Side-chain recognition between a nanobody and a PepSY-like domain

The target is a beta-lactamase-inhibitor-like PepSY-like domain-containing protein from Bacteroidota.

Target sequence: MKKVFVAILISLFTLVSYSQEFDPRLEKHFGKDKLLYWQKNYPDSLGYYEFVIDNAFLIMDEKIVSARLGDEKVKEIEIPNFEDILCNHQLMDIFSLGIQIDPNRYQYIKIKDEPYYLYIKPGDYLWNKYQAGKNN

Starting nanobody, numbered sequentially rather than by an antibody scheme: QVQLVESGGGMVQPGGSLRLSCAASGFTFSDYDMSWVRRAPGKGPEWVSDINDDGSYTYYADSVKGRFTISRDNAKNTLYLQMNSLKPEDTALYYCVKFNVRNRILSLSWGQGTQVTVSS

Modelled complex:
């Protein structure tokens, strides 16, 4: 009786741990082992990047951006299948694009061959927003 | 409905000061980034300044840096532009602008504008 209950509990615990999945975009960029390490030891690091991958950027029409760009030079990137992202058929993976989030500055990044820019929010802003909303 | 009502414009001499206000209603003001945009006679819109939703970040066009200060009071649903050391080239219709976000695509809602005239 006790040995059977222990085996069942171990199997249930193993099944729960085995079914844990992360956002595929985070797994691709960070690797599952790093995400598991954060989940156990630094859960705010995991939660922050789960928040950031969807909330760090806006897509902004170049007509709006051209009014703001003065003499500032901006990075240009290619986004394969950008039309699918606009039509919401594909999620954006900003980490695979090599975008570095500046802790203190908003950034504009030109999307090559598109009439759009990415508008990237500062890291300190994103951290504060994550903290404000993490319990809901 | 979203309403943005600008006030505080007027005529001033070069070197003078004005404080523009924008009363916002019809949305949760503290959730949105805001901007001041100006349009001089016969010209297209010129972005002047930006402020994020909690006021922690501001940005200024080079032509106004050091002279203009954007601020917001989220408790009063009001956006401000303090304009100092005004120049004739600052003469324009000044618009309060709300950033709308839908499916991560940004668009703008505009007020009706308040006229600023700087003449010697």

Every structure and outcome here comes from computation, not from measurement.

The first design carries Y57->I in the binder's CDR2 loop. The starting nanobody cannot be placed reliably on the target, so Y57 has no assignable partners. The substitution compromises predicted affinity, and the tyrosine stays. The isoleucine variant has no reliable placement either, which leaves the loss unexplained.

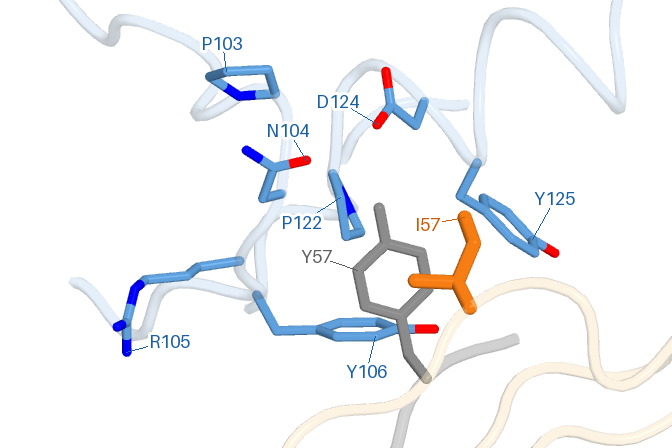
Y57->I near target Y106, P122 and Y125, with the old side chain in gray, the new one in orange and target residues in blue. Dashes in these pictures mark polar contacts in a single prediction; the description keeps to bonds found in a majority of the models.

R104->H alters CDR3 of the starting nanobody, where the arginine likewise has no defined contacts. Per the model, binding moves upward, and this becomes the best design so far. The binder now settles into position: H104 hydrogen-bonds to the backbone of target D54, rests against F57 and forms a main-chain hydrogen bond with I59. A compact, polar ring probably fits beside this target strand better than a long, charged chain.

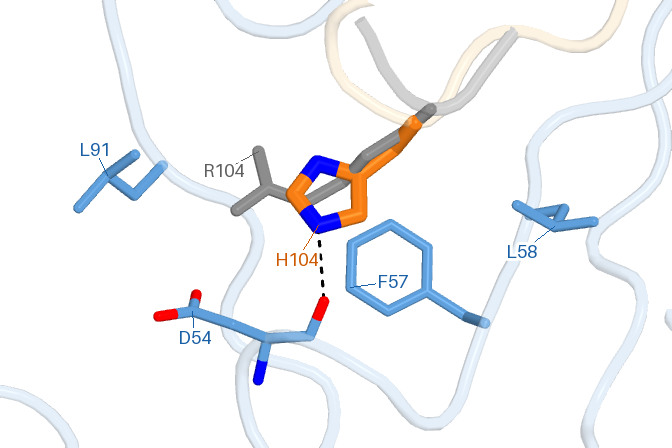
R104->H with target D54, F57 and L58.

H104->W puts a larger ring in place of the histidine that meets target D54, F57 and I59. The substitution would seem to leave predicted affinity far lower, so H104 is kept. The complex no longer has a dependable arrangement. Tryptophan is also aromatic and can donate a hydrogen bond, which suggests that its size or shape is the difficulty.

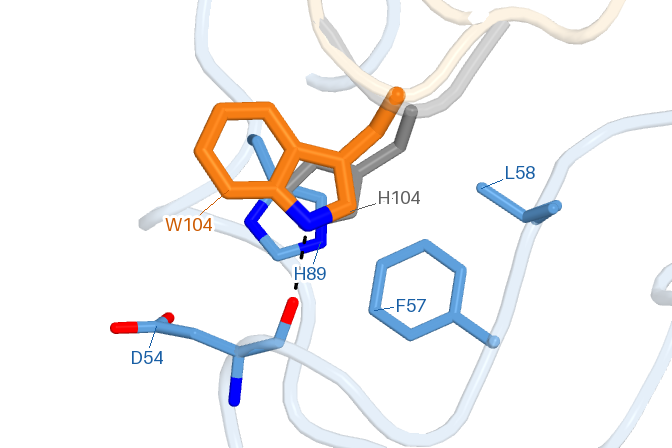
H104->W with target D54, F57 and H89.

In CDR2, Y59->Q replaces a tyrosine that lies against target R68 and hydrogen-bonds to its backbone. The predicted outcome is a large gain of affinity, and Q59 joins H104 in the best design so far. Glutamine keeps the hydrogen bond but gives up the packing, while binder Y57 loses touch with target P122. Lost contacts do not explain a gain, although the bulky ring may have hindered the seating of the binder.

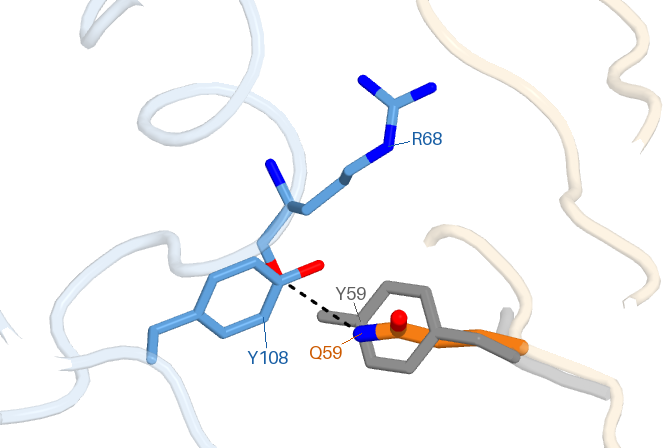
Y59->Q with target R68 and Y108.

H104->L exchanges the histidine, now resting on target D54 and F57 and paired through its main chain with I59, for an aliphatic residue. This pushes modelled binding sharply downward, and the histidine remains. Once again the binder cannot be placed with confidence. Since arginine, tryptophan and leucine all fall short, the site appears to need histidine's combination of modest size, flatness and polarity.

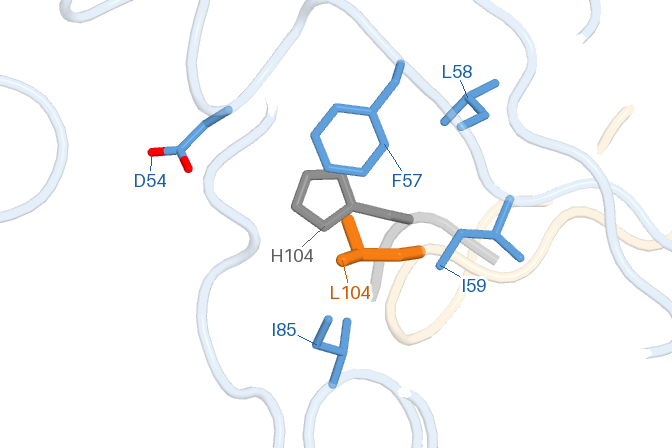
H104->L with target D54, F57 and I59.

I105->L changes the neighbouring CDR3 residue, which contacts target I59 and L86. The substitution largely spares predicted affinity, and I105 is retained. Leucine still meets I59 but trades L86 for target Y116, and binder H104 gains packing against I59. One set of hydrophobic contacts seems to serve about as well as the other.

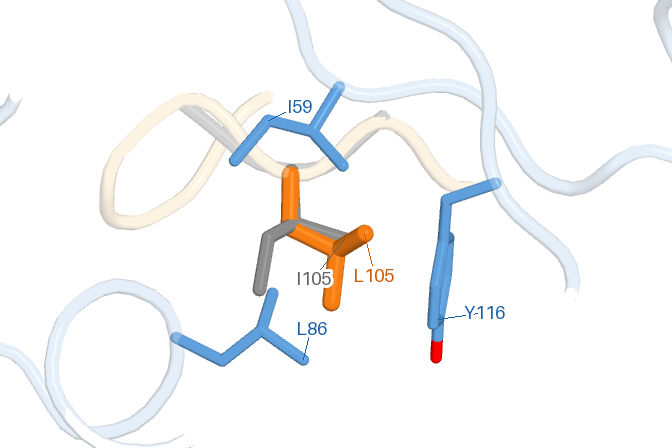
I105->L with target I59, L86 and Y116.

F99->W enlarges a CDR3 aromatic residue that only grazes target R68. Computed binding moves upward, and W99 is carried forward with Q59 and H104. The tryptophan lies against target L58, M60 and Y119. Its broader ring probably covers a hydrophobic patch on the target's strands that phenylalanine leaves unused.

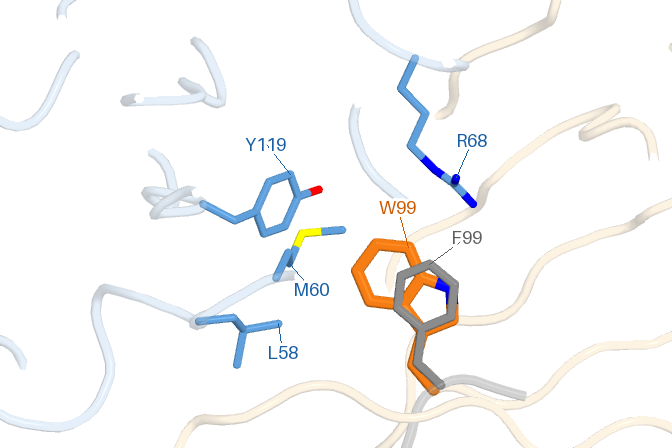
F99->W with target L58, M60, R68 and Y119.

W99->Q substitutes a flexible amide for the ring on target L58, M60 and Y119. Predicted affinity comes out far lower, so W99 stays. Glutamine merely brushes target R68. Binder W47 and N103 also lose their packing with target A67 and N88, respectively, though H104 picks up target H89. Neither glutamine nor phenylalanine engages the patch, which supports the idea that a large nonpolar surface is needed to reach it.

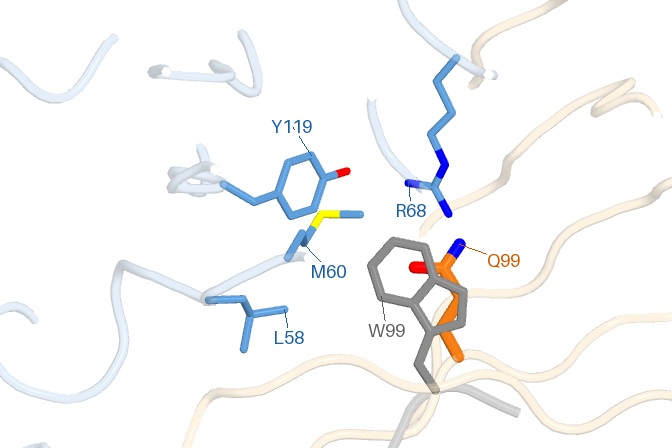
W99->Q with target L58, M60, R68 and Y119.

S56->Y introduces a ring at a CDR2 position that has only glancing contact with target Y125. The prediction is essentially no change in affinity, and the serine is kept. The tyrosine finds no consistent partner, so this position probably lies at the margin of the interface, where added surface has little to cover.

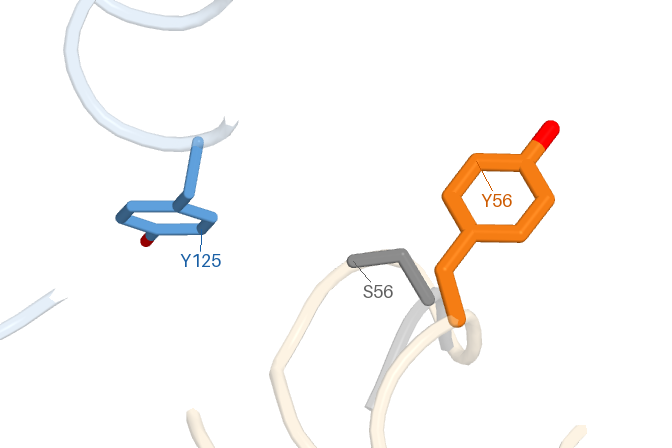
S56->Y with target Y125.

D50->Y replaces the CDR2 aspartate that forms a salt bridge with target R68. It drives predicted binding steeply downward, and D50 remains. The tyrosine leans on R68 and hydrogen-bonds to target Y119. Binder Q59 and W99 gain contacts with R68, and N103 gains one with target H89. However, W99, N103 and I105 lose their packing against target L58, N88 and I59, respectively. The new contacts apparently cannot repay the loss of a charge pair and the disturbance of CDR3.

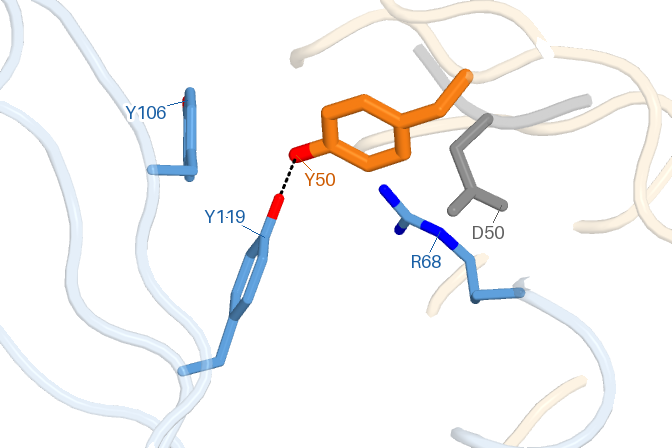
D50->Y with target R68, Y106 and Y119.

In CDR3, N103->H changes an asparagine that hydrogen-bonds to the backbone of target I85 and L86 and touches N88. The substitution has little effect on predicted affinity and is not adopted. Histidine instead packs against target H89 and hydrogen-bonds to it. The end of this target helix and the loop beyond it seem to offer comparable alternatives to a polar side chain.

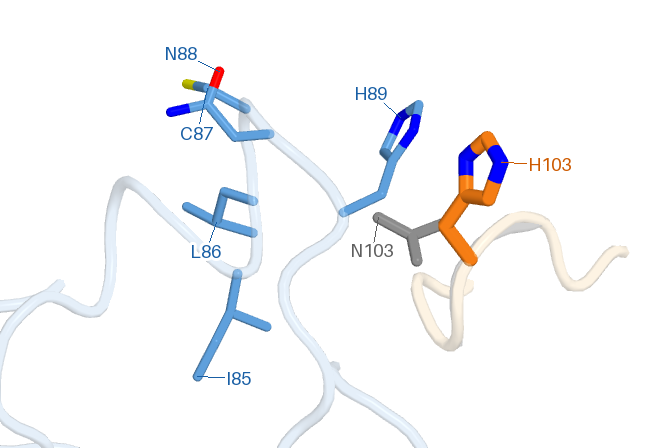
N103->H with target I85, L86, N88 and H89.

D53->E lengthens a CDR2 acid that forms a salt bridge with target K129 and both packs against and hydrogen-bonds to Y125. Per the model, binding moves neither up nor down to any real extent, so D53 stays. Glutamate keeps the salt bridge but lets go of Y125, and binder N52 and Y57 lose their contacts with target Y106. In exchange, binder D54 pairs with K129, Y57 bonds to the backbone of target D124, and framework W47 swaps its packing with target A67 for a main-chain hydrogen bond. With the charge preserved, these changes plausibly cancel.

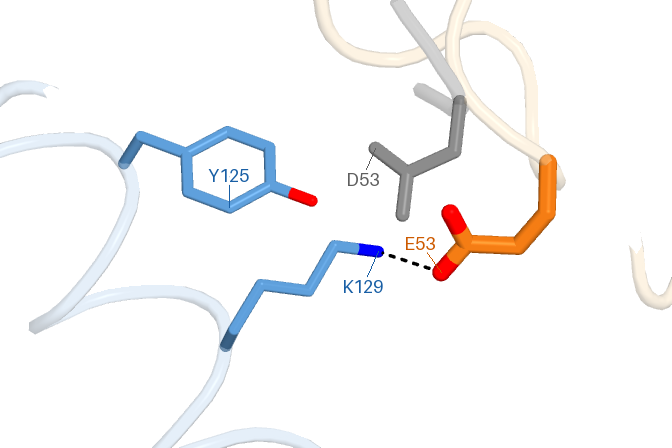
D53->E with target Y125 and K129.

D53->F replaces the same partner of target Y125 and K129 with an uncharged ring. It would seem to leave computed affinity much lower, and the aspartate is retained. Phenylalanine can only rest against K129, and the binder shifts on the target. Binder P45 and W47 make new contacts with target A67, and Y57 with Y125, while the earlier contacts of W47, N52 and N103 with target A67, Y106 and N88 disappear. Given that glutamate is tolerated, negative charge is probably what matters here.

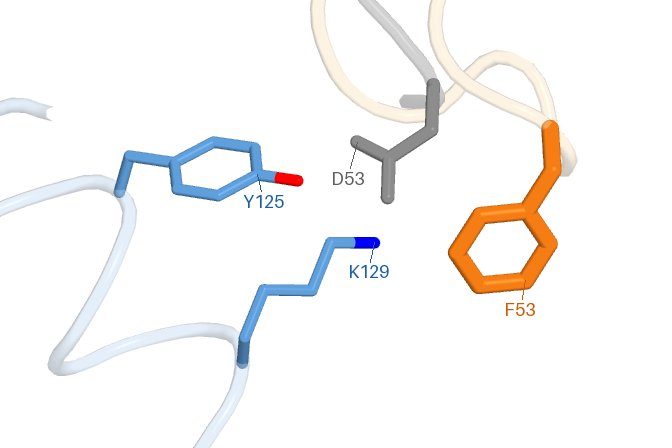
D53->F with target Y125 and K129.

N52->K alters the CDR2 asparagine that hydrogen-bonds to target Y106. The predicted outcome is a large loss of affinity, so N52 is kept. Lysine lies along target Y106 and Y125 without making that bond. Binder Q59 gains contact with Y106, and W47 loses its packing with target A67. The missing hydrogen bond may be part of the cost, and a positive charge may also be unwelcome in a loop that faces target R68 and K129.

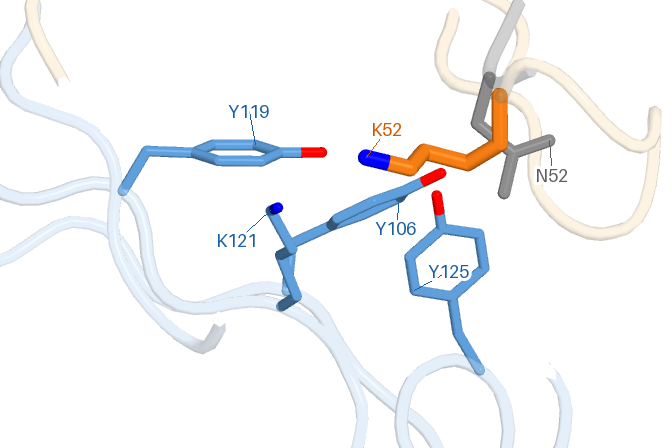
N52->K with target Y106, K121 and Y125.

Q59->D puts a shorter, acidic residue in place of the glutamine bonded to the backbone of target R68. Modelled binding stays about where it was, and Q59 remains. Aspartate makes no lasting contact with the target, so the hydrogen bond appears dispensable. The earlier gain at this position therefore probably owes more to removing tyrosine than to adding glutamine.

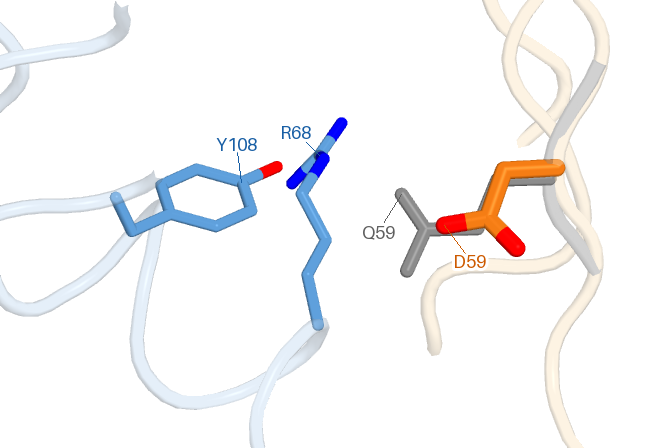
Q59->D with target R68 and Y108.

The best design overall combines Y59->Q, F99->W and R104->H. It has a confidently modelled interface and is predicted to bind far better than the starting nanobody.

Final sequence: QVQLVESGGGMVQPGGSLRLSCAASGFTFSDYDMSWVRRAPGKGPEWVSDINDDGSYTQYADSVKGRFTISRDNAKNTLYLQMNSLKPEDTALYYCVKWNVRNHILSLSWGQGTQVTVSS

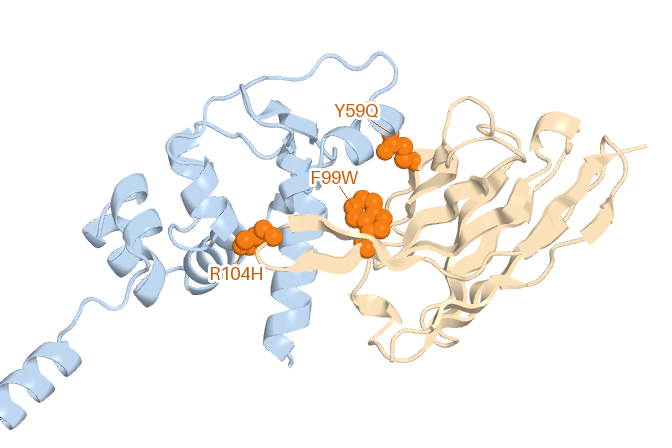
The final complex, with the target in pale blue, the binder in pale orange and the substituted side chains Q59, W99 and H104 as orange spheres.

The predictions favor a binder that lays CDR3 along the target's strand from F57 to M60, with H104 and L106 making main-chain hydrogen bonds to target I59. Position 104 calls for histidine rather than arginine, tryptophan or leucine, and position 99 for tryptophan to cover target L58, M60 and Y119. Position 105 accepts isoleucine or leucine, and position 103 asparagine or histidine. Binder V101, L106, L108 and framework W47 add further packing, although their importance is untested.

In CDR2, the predictions favor polar complementarity: aspartate at 50 for target R68, either acid at 53 for target K129, and asparagine at 52 for target Y106. Position 59 does well with glutamine or aspartate, and position 56 gains nothing from tyrosine. Y57, which rests on target Y106, is preferred to isoleucine, though that comparison comes from designs with no reliable placement. The main things to avoid in this loop are aromatic rings in place of the salt-bridging acids, lysine at 52 and tyrosine at 59.